# A minibinder for anaphase-promoting complex subunit 10

The binder covers a patch of β-strands and bordering loops on anaphase-promoting complex subunit 10, where exposed nonpolar side chains lie among serines, amides and arginines. It is a 71-residue minibinder that presents two helices joined by a loop. All structures and binding outcomes described here are computed, and none is measured.

Target sequence: MTTPNKTPPGADPKQLERTGTVREIGSQAVWSLSSCKPGFGVDQLRDDNLETYWQSDGSQPHLVNIQFRRKTTVKTLCIYADYKSDESYTPSKISVRVGNNFHNLQEIRQLELVEPSGWIHVPLTDNHKKPTRTFMIQIAVLANHQNGRDTHMRQIKIYTPVEESSIGKFPRCTTIDFMMYRSIR

Starting binder sequence: SSEREAERRELMEDKRMFIANAMEEIRQMRERIARFRSNRKKAAQRQELRREIREMQALARQTQAELRALQ

In silico complex, binder last:
Amino acid sequence: MTTPNKTPPGADPKQLERTGTVREIGSQAVWSLSSCKPGFGVDQLRDDNLETYWQSDGSQPHLVNIQFRRKTTVKTLCIYADYKSDESYTPSKISVRVGNNFHNLQEIRQLELVEPSGWIHVPLTDNHKKPTRTFMIQIAVLANHQNGRDTHMRQIKIYTPVEESSIGKFPRCTTIDFMMYRSIR
Amino acid sequence: SSEREAERRELMEDKRMFIANAMEEIRQMRERIARFRSNRKKAAQRQELRREIREMQALARQTQAELRALQ
Repeated sequence: MTTPNKTPPGADPKQLERTGTVREIGSQAVWSLSSCKPGFGVDQLRDDNLETYWQSDGSQPHLVNIQFRRKTTVKTLCIYADYKSDESYTPSKISVRVGNNFHNLQEIRQLELVEPSGWIHVPLTDNHKKPTRTFMIQIAVLANHQNGRDTHMRQIKIYTPVEESSIGKFPRCTTIDFMMYRSIR
Repeated sequence: SSEREAERRELMEDKRMFIANAMEEIRQMRERIARFRSNRKKAAQRQELRREIREMQALARQTQAELRALQ
């Protein structure tokens, strides 16, 4: 087996937002976690602060469940992970699943991360290179570096394409601030 | 128009799906509380899960009311 190169960081997702071709929609979703240390949950994944992190507190796989109020078009998932900061808490293997319910999730991407140092851009396109329509996204941390048990992630962002025909049909939203406090332990 | 009726039916189905998924998440959270019931060191985690269940129940009830209003 060849020695893999370190996972190179992708561009800051704010650059993608500036193009006007995508919109971040994670605030429209209901978030839950398989576990978290108190104070290290969903708020830390969504606060635009790379010094904070979600820390799991349980057994693998560690899950981030992202459930939309409506079937939603998703194009790109961005995850921030940093090996130098998080060492054995740094994810090394991630499965990204999509589907309409918890029992019919299908893996759309599997990632192997080697000492990542920033943003990881995960395409959510189907086999025909089209964005996926889904009710939910599940991010599963299957393994960590150094055989660590619990995991850190520092930010997660979800992007939908902005299309001309969608201008008058944005999904209805509930109170976003209350939904962003729906983390589990 | 038939286009508006199709959009309404799609919205109703989305709300039904959301309610079903919310109830499954509540079930999973209750199972997690049950696993922690005998572990005194997990009292804070149990309390957090009960709060999250109440919030999810409220969201499901709100969505059910929205669904009824579409009928």

At the start, helix 1 runs from the target's R70 and F135, past V30, Q67 and the N100–F102 loop, to S34. Helix 2 reaches the target's D57, V30 and R69. Each step makes one or more swaps in the baseline, the best binder so far.

Step 1. E24K reverses the charge of a helix 1 glutamate that rests against the target's F102. The variant comes out far behind in the prediction. The lysine lies against the target's H103 instead, and the binder's Q45 loses its hydrogen bond to the target's D57. Added positive charge may suit this arginine-bearing face poorly, though the local contacts do not explain so large a drop.

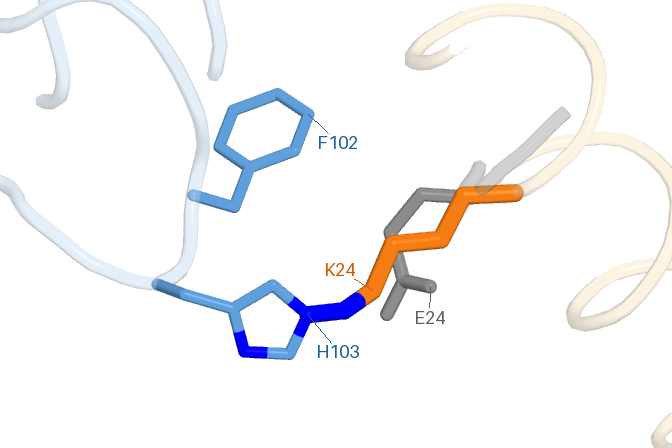
E24K beside the target's F102 and H103, with the old side chain gray, the new one orange and target residues blue. Throughout, dashed lines are the polar contacts of just the one model drawn; the discussion ignores those that don't recur across predictions.

Step 2. D14W puts tryptophan in place of a helix 1 aspartate that touches the target's R70 and F135 and forms a salt bridge with R70. In the prediction it falls far behind, and the binder can no longer be placed with confidence. The large indole probably does not fit where the short aspartate sits.

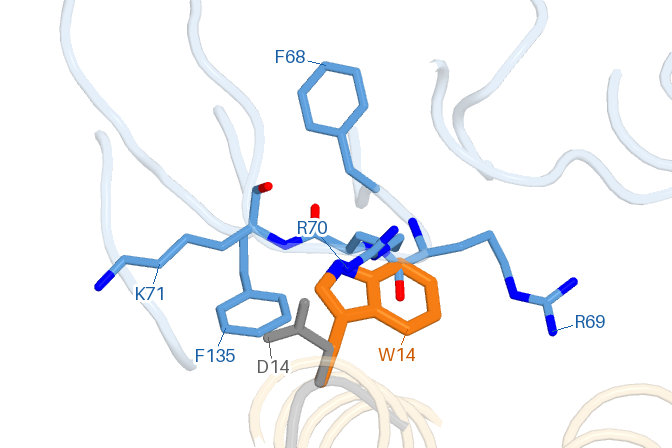
D14W laid onto the earlier design's pose, near the target's R69, R70 and F135.

Step 3. Helix 2 takes E48L, R51M, M56V and L59M. M56 sits against the target's V30, L59 grazes V30 and R69, and the other two have no steady partner. The set comes out behind in the prediction. L48 now meets the target's I184 and M59 its V30, M179 and R182, while M51 and V56 make no lasting contact. Valine's shorter reach and lower helix propensity may outweigh the added packing.

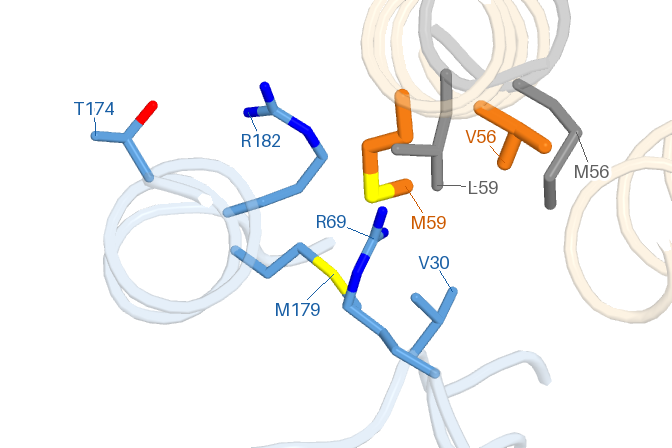
L59M and M56V with the target's V30, R69, M179 and R182.

Step 4. E10D, D14A, F18N and R32M span helix 1. E10 and D14 form salt bridges with the target's R133 and R70, respectively; F18 covers its V30, Q67 and R69; and R32 hydrogen-bonds to its S34 backbone. The prediction puts this variant far behind, with no reliable binding position. Shortening four contacting side chains probably removes too much support, but their separate costs are unknown.

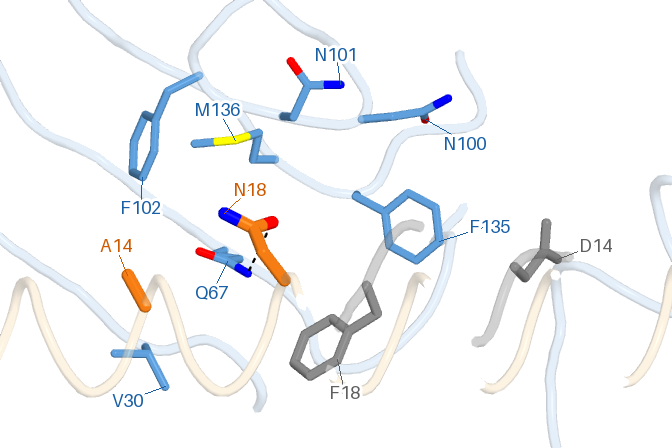
F18N and D14A, shown with the target's V30, Q67 and F135.

Step 5. M29Y in helix 1 joins A44E and E48M in helix 2, all at positions without steady target contact. This design comes out ahead in the prediction and becomes the baseline. Y29 hydrogen-bonds to the target's R185, E44 leans on its P38, and M48 fits against its C36, P38 and I184. The binder's N21 also gains a hydrogen bond to the target's Q67. The benefit plausibly comes from widening the interface without replacing an existing contact residue.

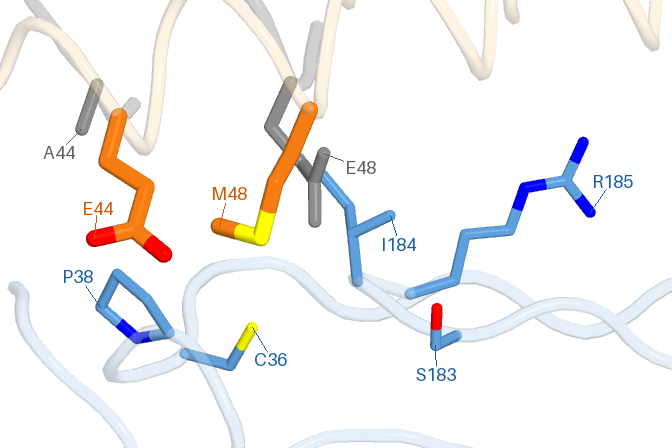
E48M and A44E near the target's C36, P38 and I184.

Step 6. The swaps are F18W, N21S, E25P and E52D. F18 covers the target's V30, Q67 and R69, and N21 hydrogen-bonds to its Q67 and N100 backbone. E25 bonds to the target's S32 and touches F102, while E52 in helix 2 meets its I184 and pairs with R185. The result is far behind in the prediction. W18, P25 and D52 retain only the target's R69, F102 and I184, respectively, S21 makes just glancing contacts, and the binder's L11 leaves the target's R70. Lost hydrogen bonds and a mid-helix proline are both likely burdens.

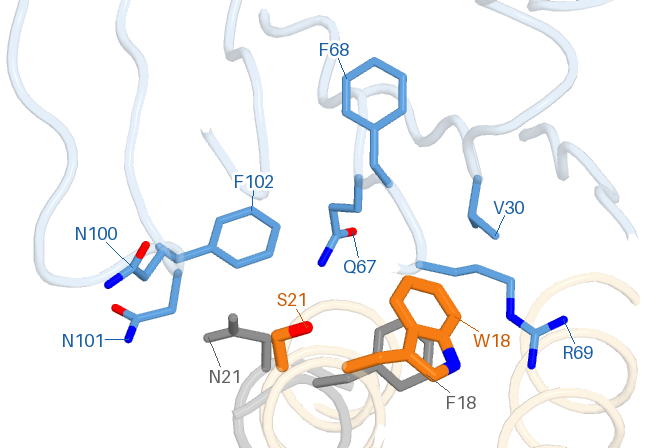
F18W and N21S with the target's V30, Q67, R69 and N100.

Step 7. Q45Y replaces a helix 2 glutamine that touches the target's P38 and hydrogen-bonds to its D57 and C36 backbone. The two designs come out about level in the prediction, so Q45 stays. Tyrosine only skims the target's S34, S35, C36 and P38, suggesting that the glutamine's bonds add little net stability.

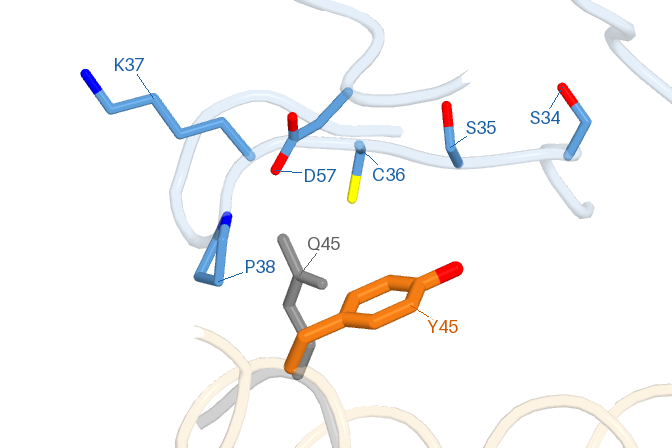
Q45Y beside the target's S34–P38 loop and D57.

Step 8. E52I exchanges a glutamate that lies against the target's I184 and R185 and makes a salt bridge to the latter. It comes out behind in the prediction. Isoleucine finds no steady partner, and the binder's M48 slips off the target's P38. A branched, uncharged side chain seems unable to replace the acid's reach and attraction to arginine.

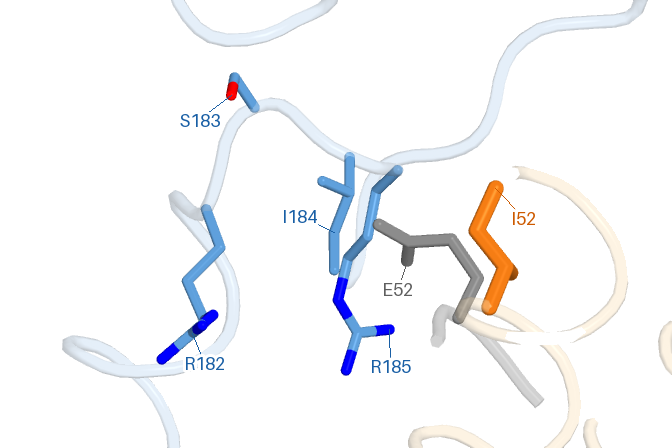
E52I with the target's R182, I184 and R185.

Step 9. A20M and Y29M in helix 1 accompany N39D in the loop. Of the old residues, only Y29 has a steady contact, its hydrogen bond to the target's R185. The prediction is essentially unchanged, and the baseline stands. M20 brushes the target's N101, M29 and D39 hold no partner, and N21 loses contact with the target's M136. The bond to R185 appears dispensable, unless the other swaps mask its loss.

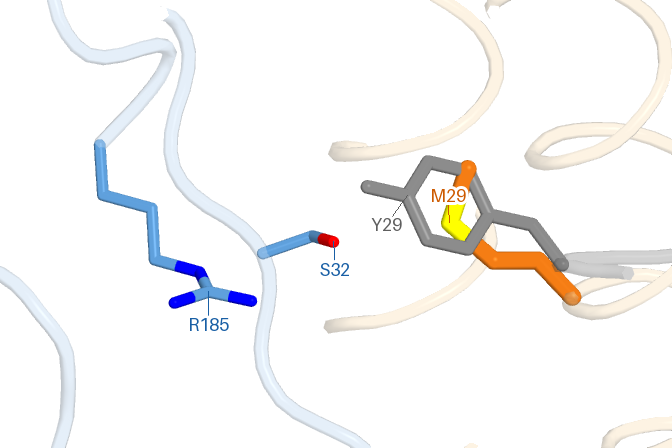
Y29M with the target's S32 and R185.

Step 10. N21D turns an amide into an acid in the middle of helix 1. The asparagine hydrogen-bonds to the target's Q67 and N100 backbone and nestles against its N101 and M136. This swap lands far behind in the prediction, leaving the binder's placement uncertain. Aspartate is nearly the same size, but its charged side chain cannot donate a hydrogen bond, so the site probably needs a neutral donor.

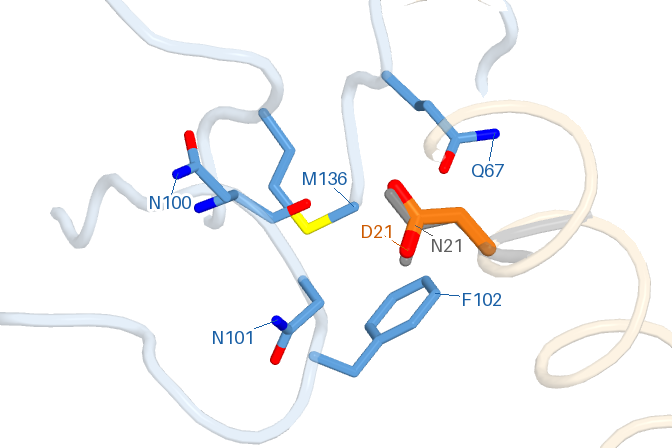
N21D laid onto the earlier design's pose, among the target's Q67, N100, N101 and M136.

Step 11. N21V, R32N, E44N and Q62L involve both helices. N21 bonds to the target's Q67 and N100, and R32 to its L33 and S34 backbone; E44 rests on its P38, and Q62 grazes its M179. In the prediction the combination comes out far behind. V21 touches the target's Q67 and N101 without hydrogen bonds, N32 and N44 scarcely reach the surface, and L62 meets the target's I176. The binder's E10 also loses its salt bridge. The missing backbone bonds are a likely cause, consistent with step 10.

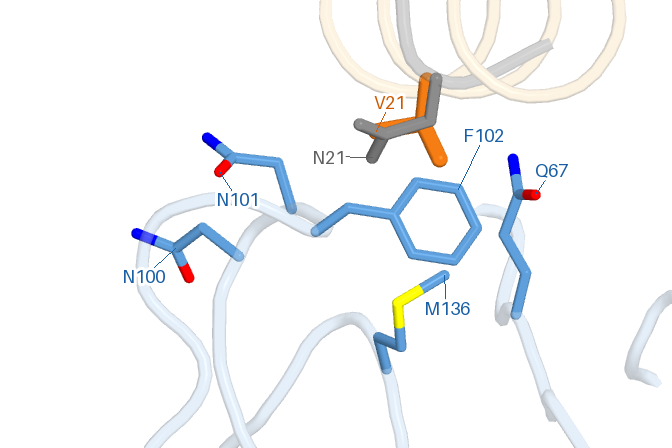
N21V among the target's Q67, N100, N101 and M136.

Step 12. F18L alters the ring covering the target's V30, Q67 and R69, while E52D and E66Y alter the acids paired with its R185 and R69. The variant ends far behind in the prediction and has no dependable docking position. Changing two partners of the target's R69 at once may be costly, though no single swap can be blamed.

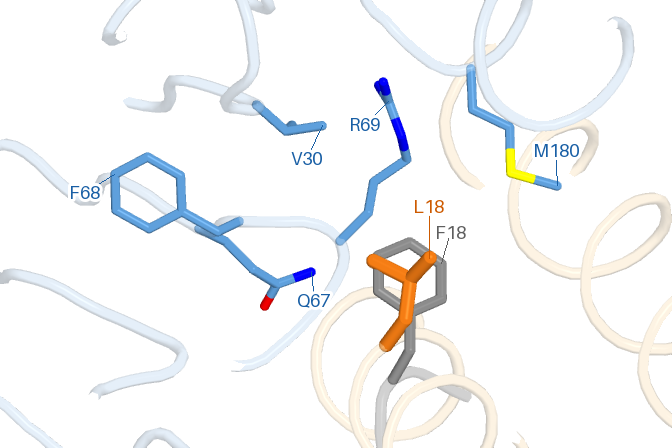
F18L with the target's V30, Q67, F68 and R69.

Step 13. Helix 1 takes N21W and A22M, and helix 2 takes L49M and Q62Y. N21 bonds to the target's Q67 and N100, A22 and Q62 lightly touch its Q67 and M179, and L49 has no steady contact. The prediction leaves this design far behind, without a trustworthy arrangement of the complex. Tryptophan probably overfills the asparagine's site, and the other swaps may contribute.

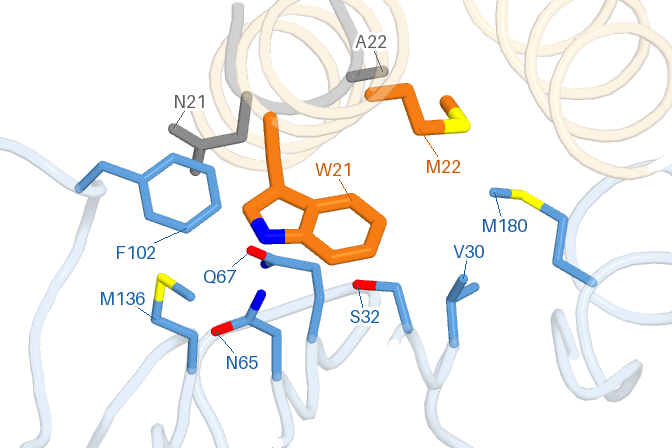
N21W and A22M near the target's V30, Q67, F102 and M136.

Step 14. E55Y replaces a helix 2 glutamate that forms a salt bridge with the target's R182. It comes out neither ahead nor behind in the prediction and is not kept. Tyrosine just reaches the target's V30, and the binder's E52 loses its packing against the target's I184. The salt bridge seems to contribute little.

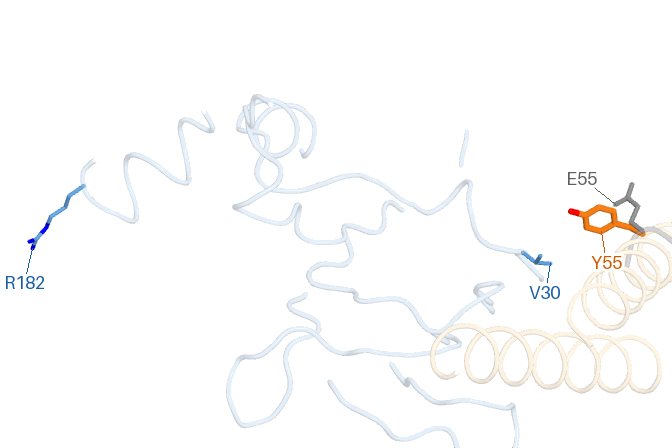
E55Y with the target's V30 and R182.

Step 15. A22L enlarges a helix 1 alanine in faint contact with the target's Q67. Leucine comes out ahead in the prediction and is carried forward. It only brushes the target's V30 and Q67, but the binder's F18, one turn away, gains contact with the target's F68. Meanwhile E10 and T63 lose their polar links to the target's R133 and R69. The leucine may help indirectly, by settling the neighboring ring.

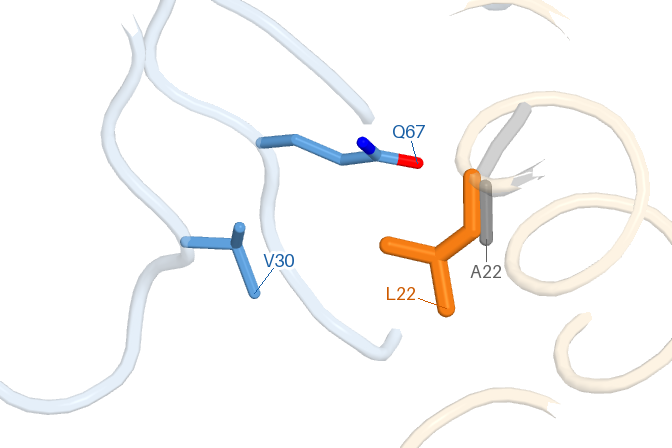
A22L beside the target's V30 and Q67.

Step 16. Q45N shortens the glutamine that, in this baseline, touches the target's P38 and hydrogen-bonds to its D57. The prediction shows a near tie, and the baseline is retained. Asparagine keeps the P38 contact and bonds to the target's C36 backbone instead. As in step 7, the position appears tolerant.

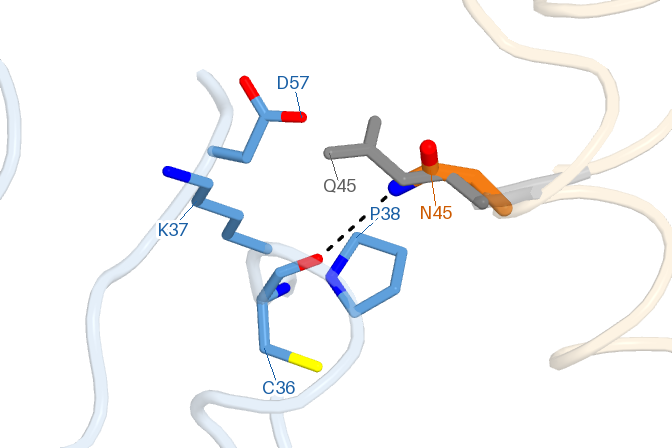
Q45N with the target's C36, P38 and D57.

Step 17. E10S, E24N, E25F and E44F replace four glutamates. E10 grazes the target's R70, E24 and E25 lie against its F102, and E44 meets its P38; E25 also hydrogen-bonds to the target's S32 and Q67. Together the swaps come out far behind in the prediction. S10 bonds to the target's R70, F25 spreads over its S32, N65, Q67 and F102, and N24 and F44 keep the old partners. The binder's Q45 leaves the target's P38. These contacts offer no clear explanation, but crowding at position 25 or the loss of four negative charges may matter.

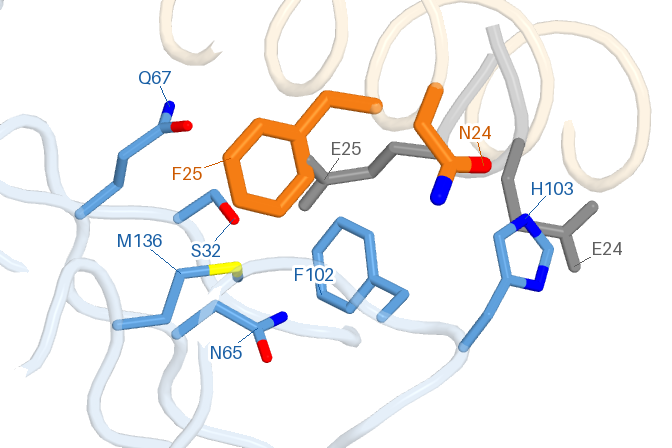
E25F and E24N near the target's S32, N65, Q67 and F102.

Step 18. D14N and E25A in helix 1 come with Q45Y and E55A in helix 2. D14 pairs with the target's R70 and touches F135, while E25 bonds to its S32 and Q67 and touches F102. Q45 contacts the target's P38 and D57, and E55 now has no steady partner. The variant comes out ahead in the prediction and becomes the baseline. N14 and A25 keep their packing without the polar bonds, Y45 skims the surface, and A55 remains free. The binder shifts: L22 settles on the target's V30, Q28 on its F102, and Y29 bonds to its L33 backbone, while L11 leaves its R70. A smaller residue at position 25 may let helix 1 reseat, though that swap is not tested alone.

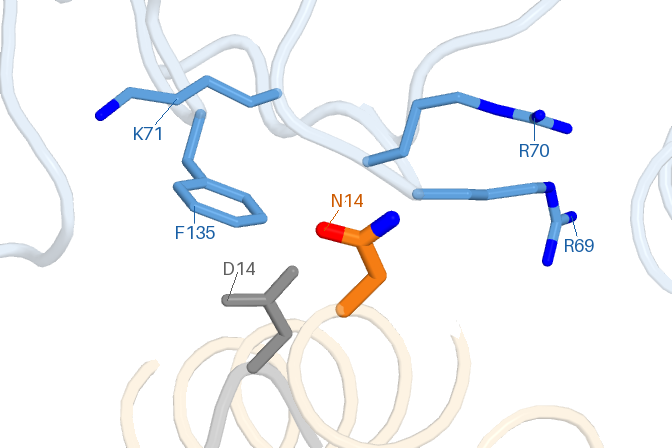
D14N with the target's R69, R70, K71 and F135.

The design from step 18 is the best overall, far ahead of the start in the prediction and with a confidently modelled interface. It carries D14N, A22L, E25A, M29Y, A44E, Q45Y, E48M and E55A.

Final binder sequence: SSEREAERRELMENKRMFIANLMEAIRQYRERIARFRSNRKKAEYRQMLRREIRAMQALARQTQAELRALQ

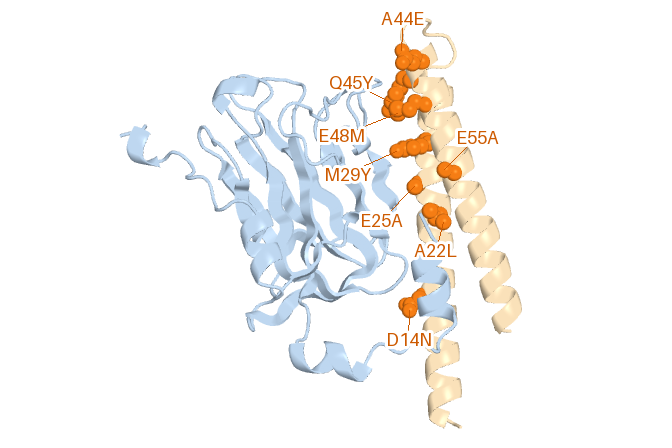
The final complex, with the target pale blue, the binder pale orange and side chains that differ from the start as orange spheres.

The predictions favor an interface carried mainly by helix 1, combining nonpolar packing with hydrogen bonds to the target's backbone. The clearest preference is for a neutral amide at binder position 21, bonded to the target's N100. The binder's Y29 and R32 supply long-reaching donors to the target's L33 and S34. Among the binder's nonpolar residues, M17 covers the target's F135, while F18, L22 and M56 gather around its V30. Position 14 suits a compact aspartate or asparagine. In the best design, E24, a small A25 and Q28 share the target's F102, and E44 and M48 extend the interface to its P38 and C36. Binder positions 45 and 55 appear permissive.

The predictions disfavor replacing the binder's N21, or placing tryptophan at 14, lysine at 24 or isoleucine at 52. Less certainly, because the swaps come in groups, they argue against replacing F18, shortening R32 or M56, and putting proline or phenylalanine at 25.